User: What surface does this nanobody cover on its target, a Streptomyces GTPase of the EF-Tu/IF-2/RF-3 family?

Target: MEKPFLMSVEDVFCLQQGRMVMLTGRIERGRVRKGDEVEIVGLGVGATARVADIDASHVRIDEAGADMNVGVLLRGIAADAVERGHVLATPGSISAHACFAADITLKQVRV

Starting nanobody: DVQLQASGGGSVQAGGSLRLSCVASQNILSFLWMGWYRQVPGSQRERVALIYSGSTDYAGSVEGRFTISRDNAKNSIYLQMNNLKPEDSAVYYCRAGDRRSYWGQGTQVTVSS

The predicted pose of the binder on its target:
């Protein structure tokens, strides 16, 4: 079974006058595909959105996996509803309480 | 360390044009995105243009007048600014990022009426 997708959000870009949001970061585990539903998880945030496109290495790609630096393009999410330090994940794989623990794990996994 | 050097600012009358350049110390193909920002004293920097994989994006206030472009051979991005207005006066900065982001030094643009 494939690991659930997880990416820590580094930057948020409001594009197309707010109709599109690009979230950038390094994929920590799992894979994300164009058309997937993903969840934005952080303190007080639980919104979901569908992946419209994925950018990597100056090209649009259909699928990205762990250790890739990507931009994930989403519709239907306000740019101010997401910030650096939130995570983008497979829906239902991260609770809001576990988001703090997952953020700590991502920053402290280098043991 | 990554360095970005912005240039091409200056003074111009309203309706005029300027072209800003930003030269990177590393291969710009290693960046996920690059962009242009501007700042008026007392305000936060605002993004005016972004170039990322196959697309560009512009702030509404500059759309149709500004064009961001990339020249991989010269390791540079540009901002062509046409039909300049006094409200476009600001210090302009280039920025690029992947896992981290980097800022260039500012270049002053002054548009007089």
């Amino acid at each position: 079974m494939e690991k659930p997708f997880l990416m820590s959000v580094e930057d948020v870009f409001c594009l197309q006058q707010g109709r599109m949001v690009m979230l950038t970061g390094r994929i920590e585990r799992g894979r994300v595909r164009k058309g997937d539903e993903v969840e934005i998880v952080g303190l007080g945030v639980g919104a979901t959105a569908r992946v419209a496109d994925i950018d990597a290495s100056h090209v649009r790609i259909d699928e990205a996996g762990a250790d890739m630096n990507v931009g994930v393009l989403l519709r239907g999410i306000a740019a101010d509803a997401v910030e650096r330090g939130h995570v983008l994940a497979t829906p239902g794989s991260i609770s809001a309480h576990a988001c703090f623990a997952a953020d700590i794990t991502l920053k402290q996994v280098r043991v | 360390d990554v360095q970005l050097q912005a240039s091409g600012g200056g003074s111009v009358q309203a309706g005029g044009s300027l072209r800003l350049s930003c030269v990177a110390s590393q291969n710009i193909l290693s960046f996920l995105w690059m962009g242009w920002y501007r700042q008026v004293p007392g305000s936060q920097r605002e993004r005016v243009a972004l170039i990322y994989s196959g697309s560009t994006d512009y702030a509404g206030s500059v759309e149709g007048r500004f064009t961001i472009s990339r020249d991989n051979a010269k390791n540079s991005i540009y901002l062509q600014m046409n039909n300049l207005k006094p409200e476009d006066s600001a210090v302009y900065y280039c920025r690029a990022g992947d896992r981290r982001s980097y800022w260039g030094q500012g270049t002053q643009v002054t548009v007089s009426s």

Advisor: It covers a face of beta strands and adjoining loops, where the target's hydrophobic Phe13, Leu15 and Met22 lie among polar Asp11, Asp55, His58 and Arg60. The nanobody's CDR1 meets His58, CDR2 lies over Leu15 and Met22, and CDR3 reaches Asp11. Numbering is sequential along each chain, not by an antibody scheme.

Every structure and outcome here is computed, and none is measured. Each variant is compared with the template, the best design so far.

User: What does the binder mutation Asp98 to Gly do in CDR3?

Advisor: Predicted binding is stronger, and this becomes the template. The aspartate has no stable partner, while glycine grazes the target's Glu10 and Thr24. Removing a negative charge near Glu10 may help.

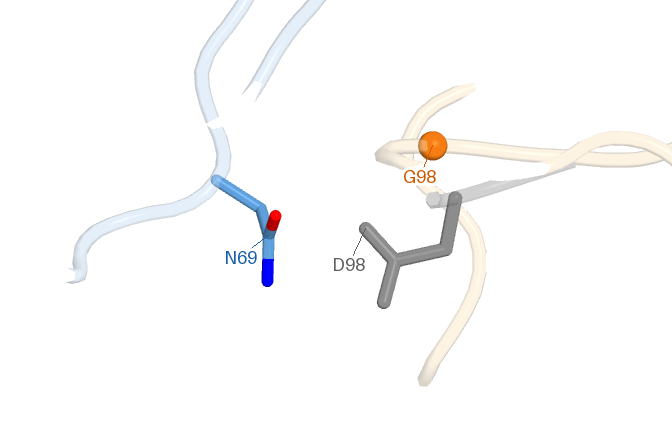
Asp98 to Gly near target Asn69, with the old side chain gray, the new orange and target residues blue. The close-ups each come from a single predicted structure, whose polar contacts are dashed; the discussion ignores those that don't recur across predictions.

User: And Tyr52 to Thr, in CDR2?

Advisor: The variant is predicted to bind more weakly. The ring rests on the target's Leu15 and Met22, whereas threonine hydrogen-bonds to target Asp55. In this setting, that bond apparently cannot repay the lost hydrophobic cover.

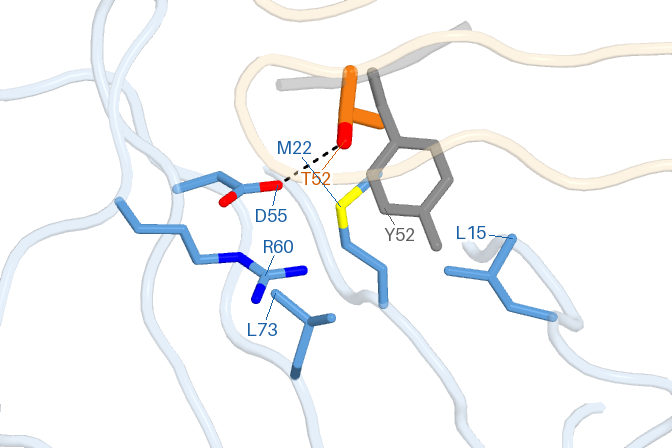
Tyr52 to Thr with target Leu15, Met22 and Asp55.

User: What about Trp33 to Ala, Tyr52 to Phe, Ser55 to Tyr and Gly98 to Asp together?

Advisor: Predicted binding is much weaker. With no reliable placement for the binder, the cause is unclear, though the set removes Trp33's ring from target Phe13 and restores the aspartate at 98.

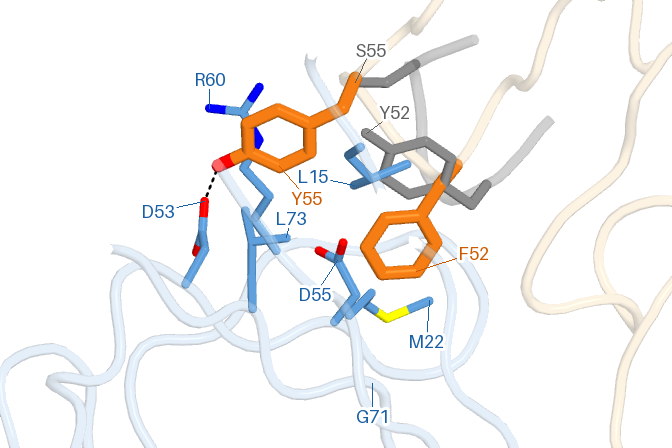
Tyr52 to Phe and Ser55 to Tyr with target Leu15, Met22 and Arg60.

User: Arg99 to Gly, in CDR3?

Advisor: Predicted binding is about the same, so the template stays. Arginine lies against the target's like-charged Arg26; glycine only brushes Glu10, Asp11 and Asn69. Lost contact and relieved repulsion may cancel.

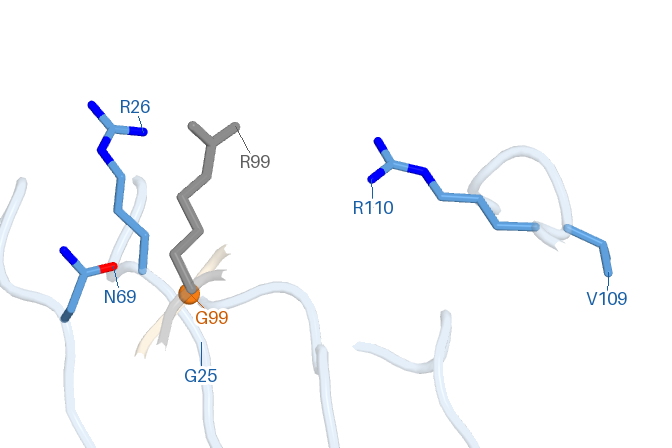
Arg99 to Gly with target Arg26 and Asn69.

User: How does Ser55 to Asp fare in CDR2?

Advisor: It makes no real difference to predicted binding. Serine hydrogen-bonds to target Arg60. Aspartate could pair with that charge, but here it only skims Arg60 and Gln16.

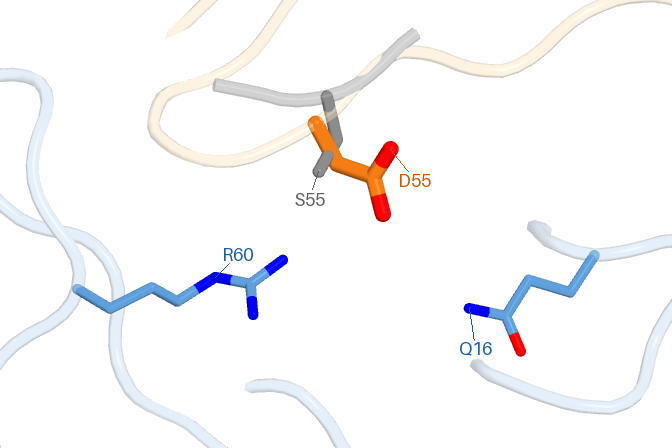
Ser55 to Asp with target Gln16 and Arg60.

User: Ile28 to Thr, Leu32 to Ile, Ser53 to Met and Asp57 to Asn?

Advisor: This variant is predicted to bind far more weakly, and its position is uncertain. In the template, Leu32 nestles against target Ala56, Asn69 and Val70, and Ser53 hydrogen-bonds to target Asp55. Methionine cannot replace that hydroxyl, but no mutation can be singled out.

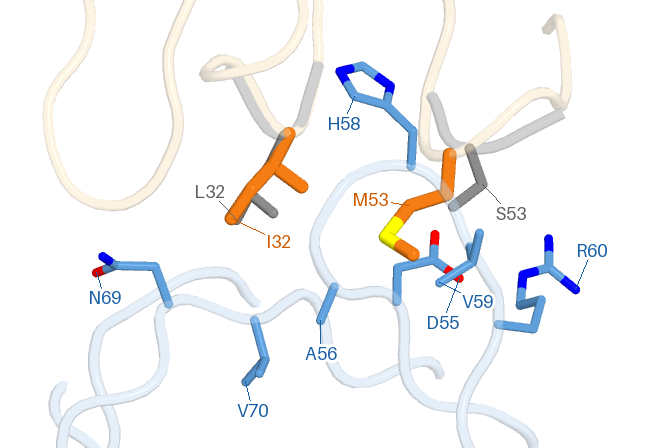
Leu32 to Ile and Ser53 to Met, overlaid on the template's pose, near target Asp55 and Val70.

User: Leu29 to Lys, Trp33 to Ala, Tyr52 to Phe and Gly98 to Asp?

Advisor: Predicted binding is far weaker. Lys29 keeps the backbone bond to target His58 but loses leucine's packing there, and Phe52 holds Leu15 but not Met22. Ala33 still touches target Phe13, while the binder's Arg47 leaves it. Thinner hydrophobic cover and the restored charge at 98 may both contribute.

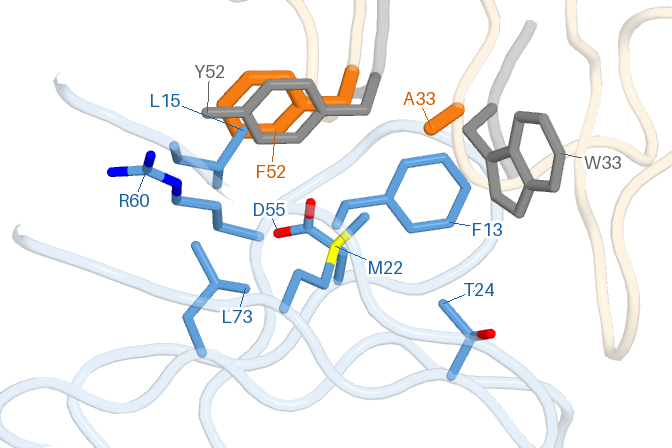
Tyr52 to Phe and Trp33 to Ala with target Phe13, Leu15 and Met22.

User: Leu32 to Pro alone, in CDR1?

Advisor: Much weaker binding is predicted, with no dependable pose. Proline shortens the side chain that meets the target's Ala56, Asn69 and Val70, and it constrains the backbone. Either could unseat the loop.

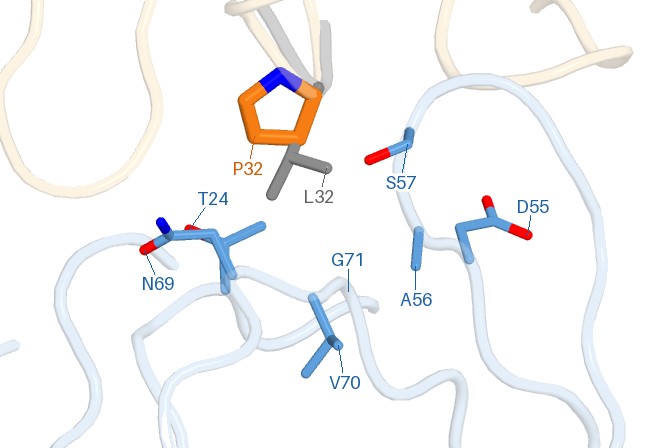
Leu32 to Pro with target Ala56, Asn69 and Val70.

User: Leu29 to Trp, Tyr52 to Pro, Ser53 to Thr and Arg99 to Ser?

Advisor: The combination is predicted to bind much more weakly. Trp29 loses the backbone bond to target His58, and Pro52 gives up Leu15 and hardly reaches Met22. Thr53 bonds to the His58 backbone instead of target Asp55, and Ser99 bonds to Asn69. These new bonds seem insufficient, and proline may distort CDR2.

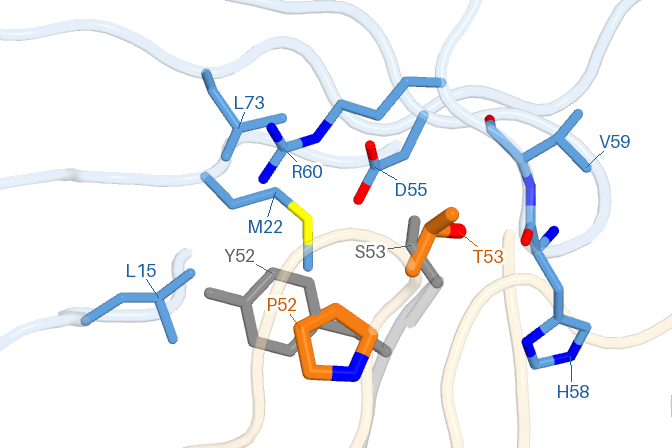
Ser53 to Thr and Tyr52 to Pro with target Met22, Asp55 and His58.

User: Arg99 to Thr?

Advisor: Predicted binding is essentially unchanged. Threonine trades the contact with target Arg26 for a hydrogen bond to Asn69, suggesting a tolerant position.

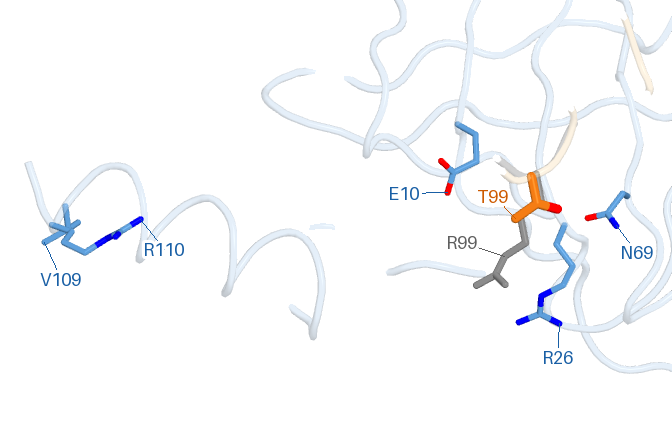
Arg99 to Thr with target Arg26 and Asn69.

User: Leu50 to Val, Ser53 to Arg, Gly54 to Thr and Asp57 to Met, all in CDR2?

Advisor: Predicted binding is much weaker, and the model cannot settle on an arrangement. The mutations shorten a side chain resting on target Phe13 and replace those bonded to target Asp55 and the Gln16 backbone. Their separate effects are unknown.

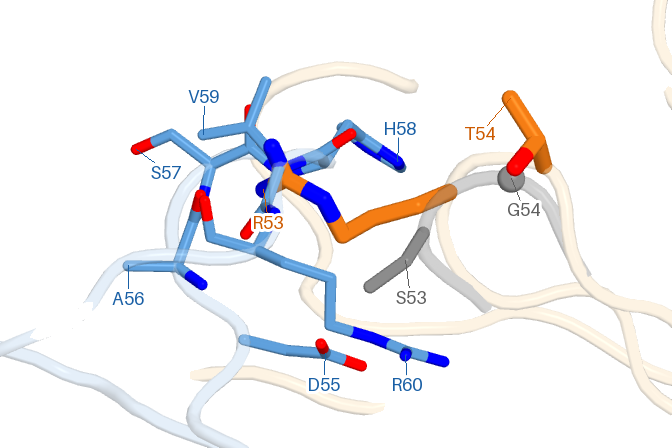
Ser53 to Arg and Gly54 to Thr, overlaid on the template's pose, near target Asp55 and Arg60.

User: Ser53 to Arg, Asp57 to Asn, Arg95 to Lys and Arg99 to Ile?

Advisor: These are predicted to bind far more weakly, without a trustworthy pose. Arginine may be too bulky for serine's place beside target Asp55, but Arg95's salt bridge to target Asp11 is also at stake.

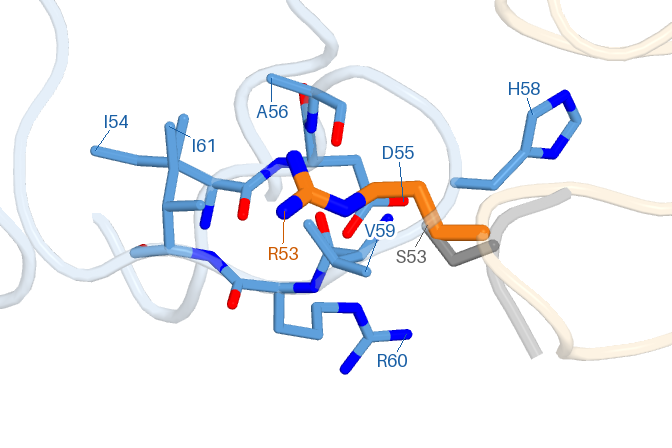
Ser53 to Arg, overlaid on the template's pose, near target Asp55, His58 and Arg60.

User: Arg100 to Lys, in CDR3?

Advisor: Predicted binding holds about level, and the template stays. The charge is conserved, and neither side chain makes lasting contact with the target.

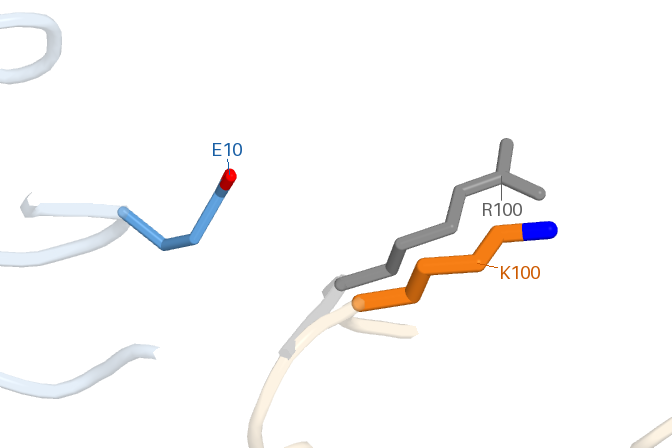
Arg100 to Lys near target Glu10.

User: Phe31 to Tyr, Tyr52 to Thr, Ser55 to Asp and Arg99 to Gly?

Advisor: This variant is predicted to bind more tightly and becomes the template. The binder's Asp55 now forms a salt bridge with target Arg60, bonds to Gln16 and leans on Leu15. Thr52 touches Met22, Tyr31 keeps the backbone bond to His58, and Gly99 drops the contact with Arg26.

Separately, Thr52 weakens predicted binding, while the mutations at 55 and 99 are neutral. Perhaps the smaller residue at 52 lets the aspartate settle, but Tyr31 is never tested alone, so the credit stays shared.

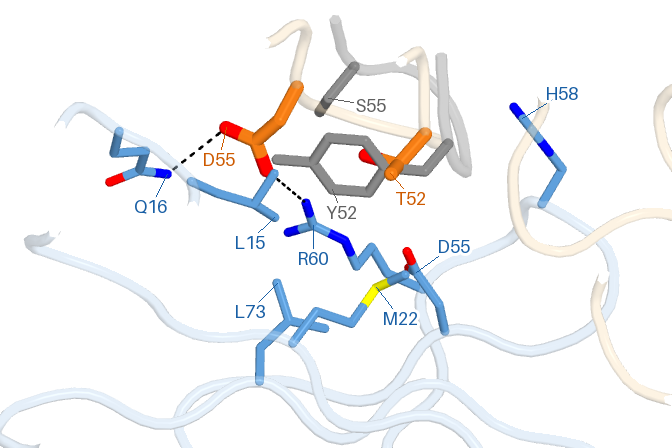
Tyr52 to Thr and Ser55 to Asp with target Leu15, Gln16, Met22 and Arg60.

User: Leu29 to Phe, Leu50 to Phe, Asp55 to Leu and Asp57 to Asn?

Advisor: Predicted binding is far weaker, with no credible docking to inspect. Leu55 cannot keep the polar links to target Gln16 and Arg60, and the rings might crowd His58 and Phe13.

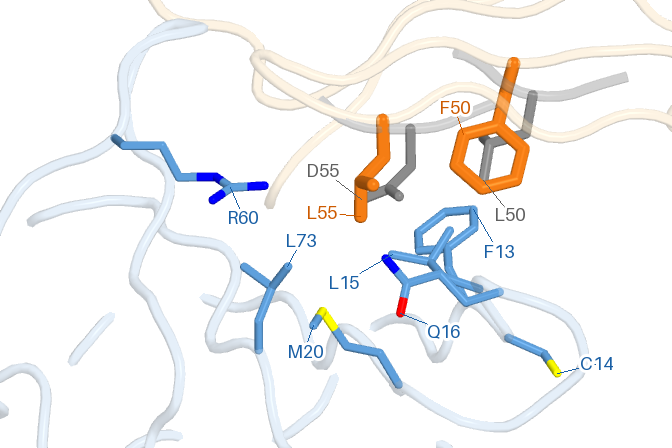
Asp55 to Leu and Leu50 to Phe with target Phe13, Gln16 and Arg60.

User: Tyr31 to Phe, Trp33 to Val, Gly98 to Ile and Gly99 to Arg?

Advisor: Much weaker binding is predicted. Arg99 gains a salt bridge to target Glu10, though it again nears Arg26. Phe31 keeps its backbone bond and Ile98 makes only glancing contact. Val33 retains target Phe13 but loses Met22, and the binder's Arg47 leaves Phe13, so gains in CDR3 may not offset poorer hydrophobic packing.

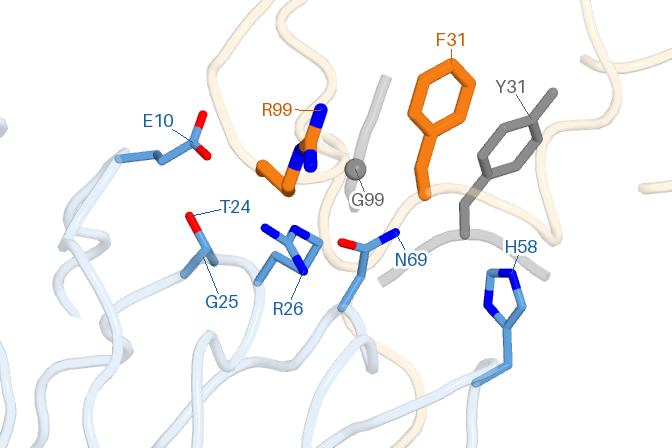
Gly99 to Arg and Tyr31 to Phe with target Glu10, Arg26 and His58.

User: Tyr31 to Phe, Trp33 to Phe, Gly54 to Thr and Gly99 to Arg?

Advisor: This set is predicted to bind much more weakly. Phe31 loses the backbone bond to target His58, Phe33 keeps Phe13 but not Met22, and Arg99 approaches Arg26. These changes seem to outweigh Thr54's new bond to target Arg60 and Arg95's regained salt bridge to Asp11.

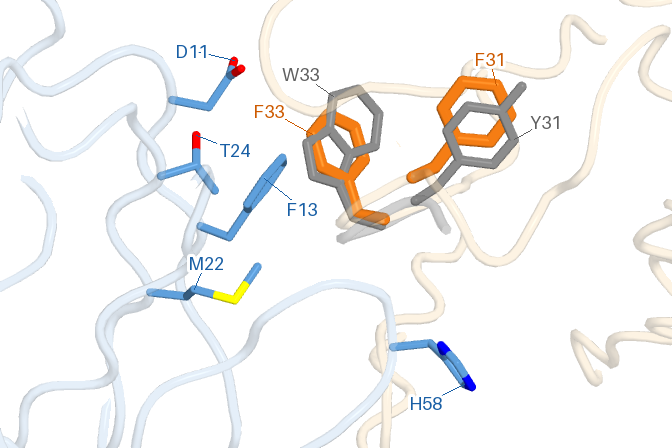
Trp33 to Phe and Tyr31 to Phe with target Phe13, Met22 and His58.

User: Gly54 to Trp, in CDR2?

Advisor: Predicted binding is stronger, making this the template. Glycine scarcely reaches target Arg60. Tryptophan spreads over the target's Met22, Asp53 to Asp55, Arg60 and Gly71 to Leu73, and hydrogen-bonds to Asp53. The binder's Trp33 also gains a bond to target Asp11. Burying this surface probably more than repays the lost salt bridge between binder Asp55 and target Arg60.

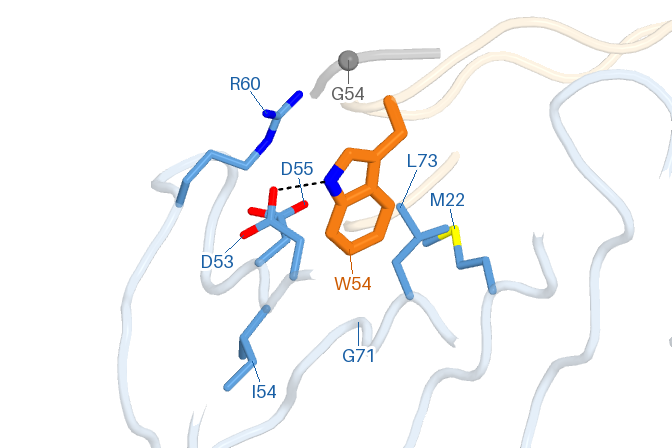
Gly54 to Trp with target Met22, Asp53, Arg60 and Leu73.

User: Which design is best overall?

Advisor: That last variant, which has a confidently modelled interface and is predicted to bind far more tightly than the start. It carries Phe31 to Tyr, Tyr52 to Thr, Gly54 to Trp, Ser55 to Asp, Asp98 to Gly and Arg99 to Gly.

Final nanobody: DVQLQASGGGSVQAGGSLRLSCVASQNILSYLWMGWYRQVPGSQRERVALITSWDTDYAGSVEGRFTISRDNAKNSIYLQMNNLKPEDSAVYYCRAGGGRSYWGQGTQVTVSS

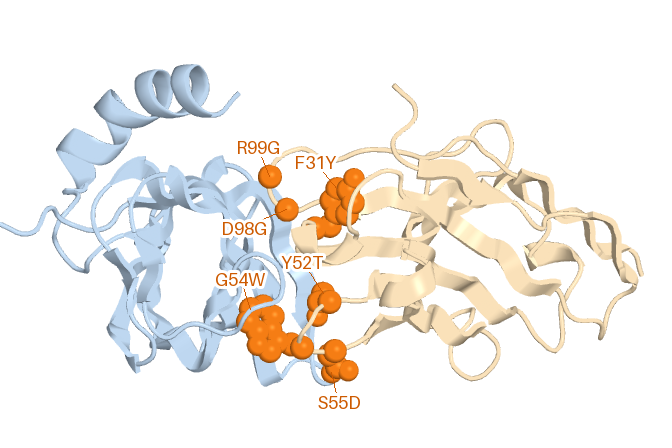
The final complex, with the target pale blue, the binder pale orange and mutated side chains as orange spheres.

User: What does this target want from a binder?

Advisor: The predictions favor an interface carried by CDR1 and CDR2. Tryptophan at binder position 54 fills the patch around target Met22 and Leu73 while bonding to Asp53. Trp33, Arg47 and Leu50 cover target Phe13, Leu32 meets Val70, and Leu29 and the Tyr31 backbone hold His58. A small hydroxyl at 53 suits target Asp55, and the binder's Thr52 and Asp55 fit as part of a set, against Met22, Leu15 and Gln16. In CDR3, glycine is preferred to aspartate at 98, while 99 and 100 tolerate the single swaps tried.

The predictions argue against proline at 32 and against shrinking Tyr52 to threonine alone. Smaller residues at 33, long ones at 53 and replacements for Asp57 also look risky, though that evidence comes only from combined mutations.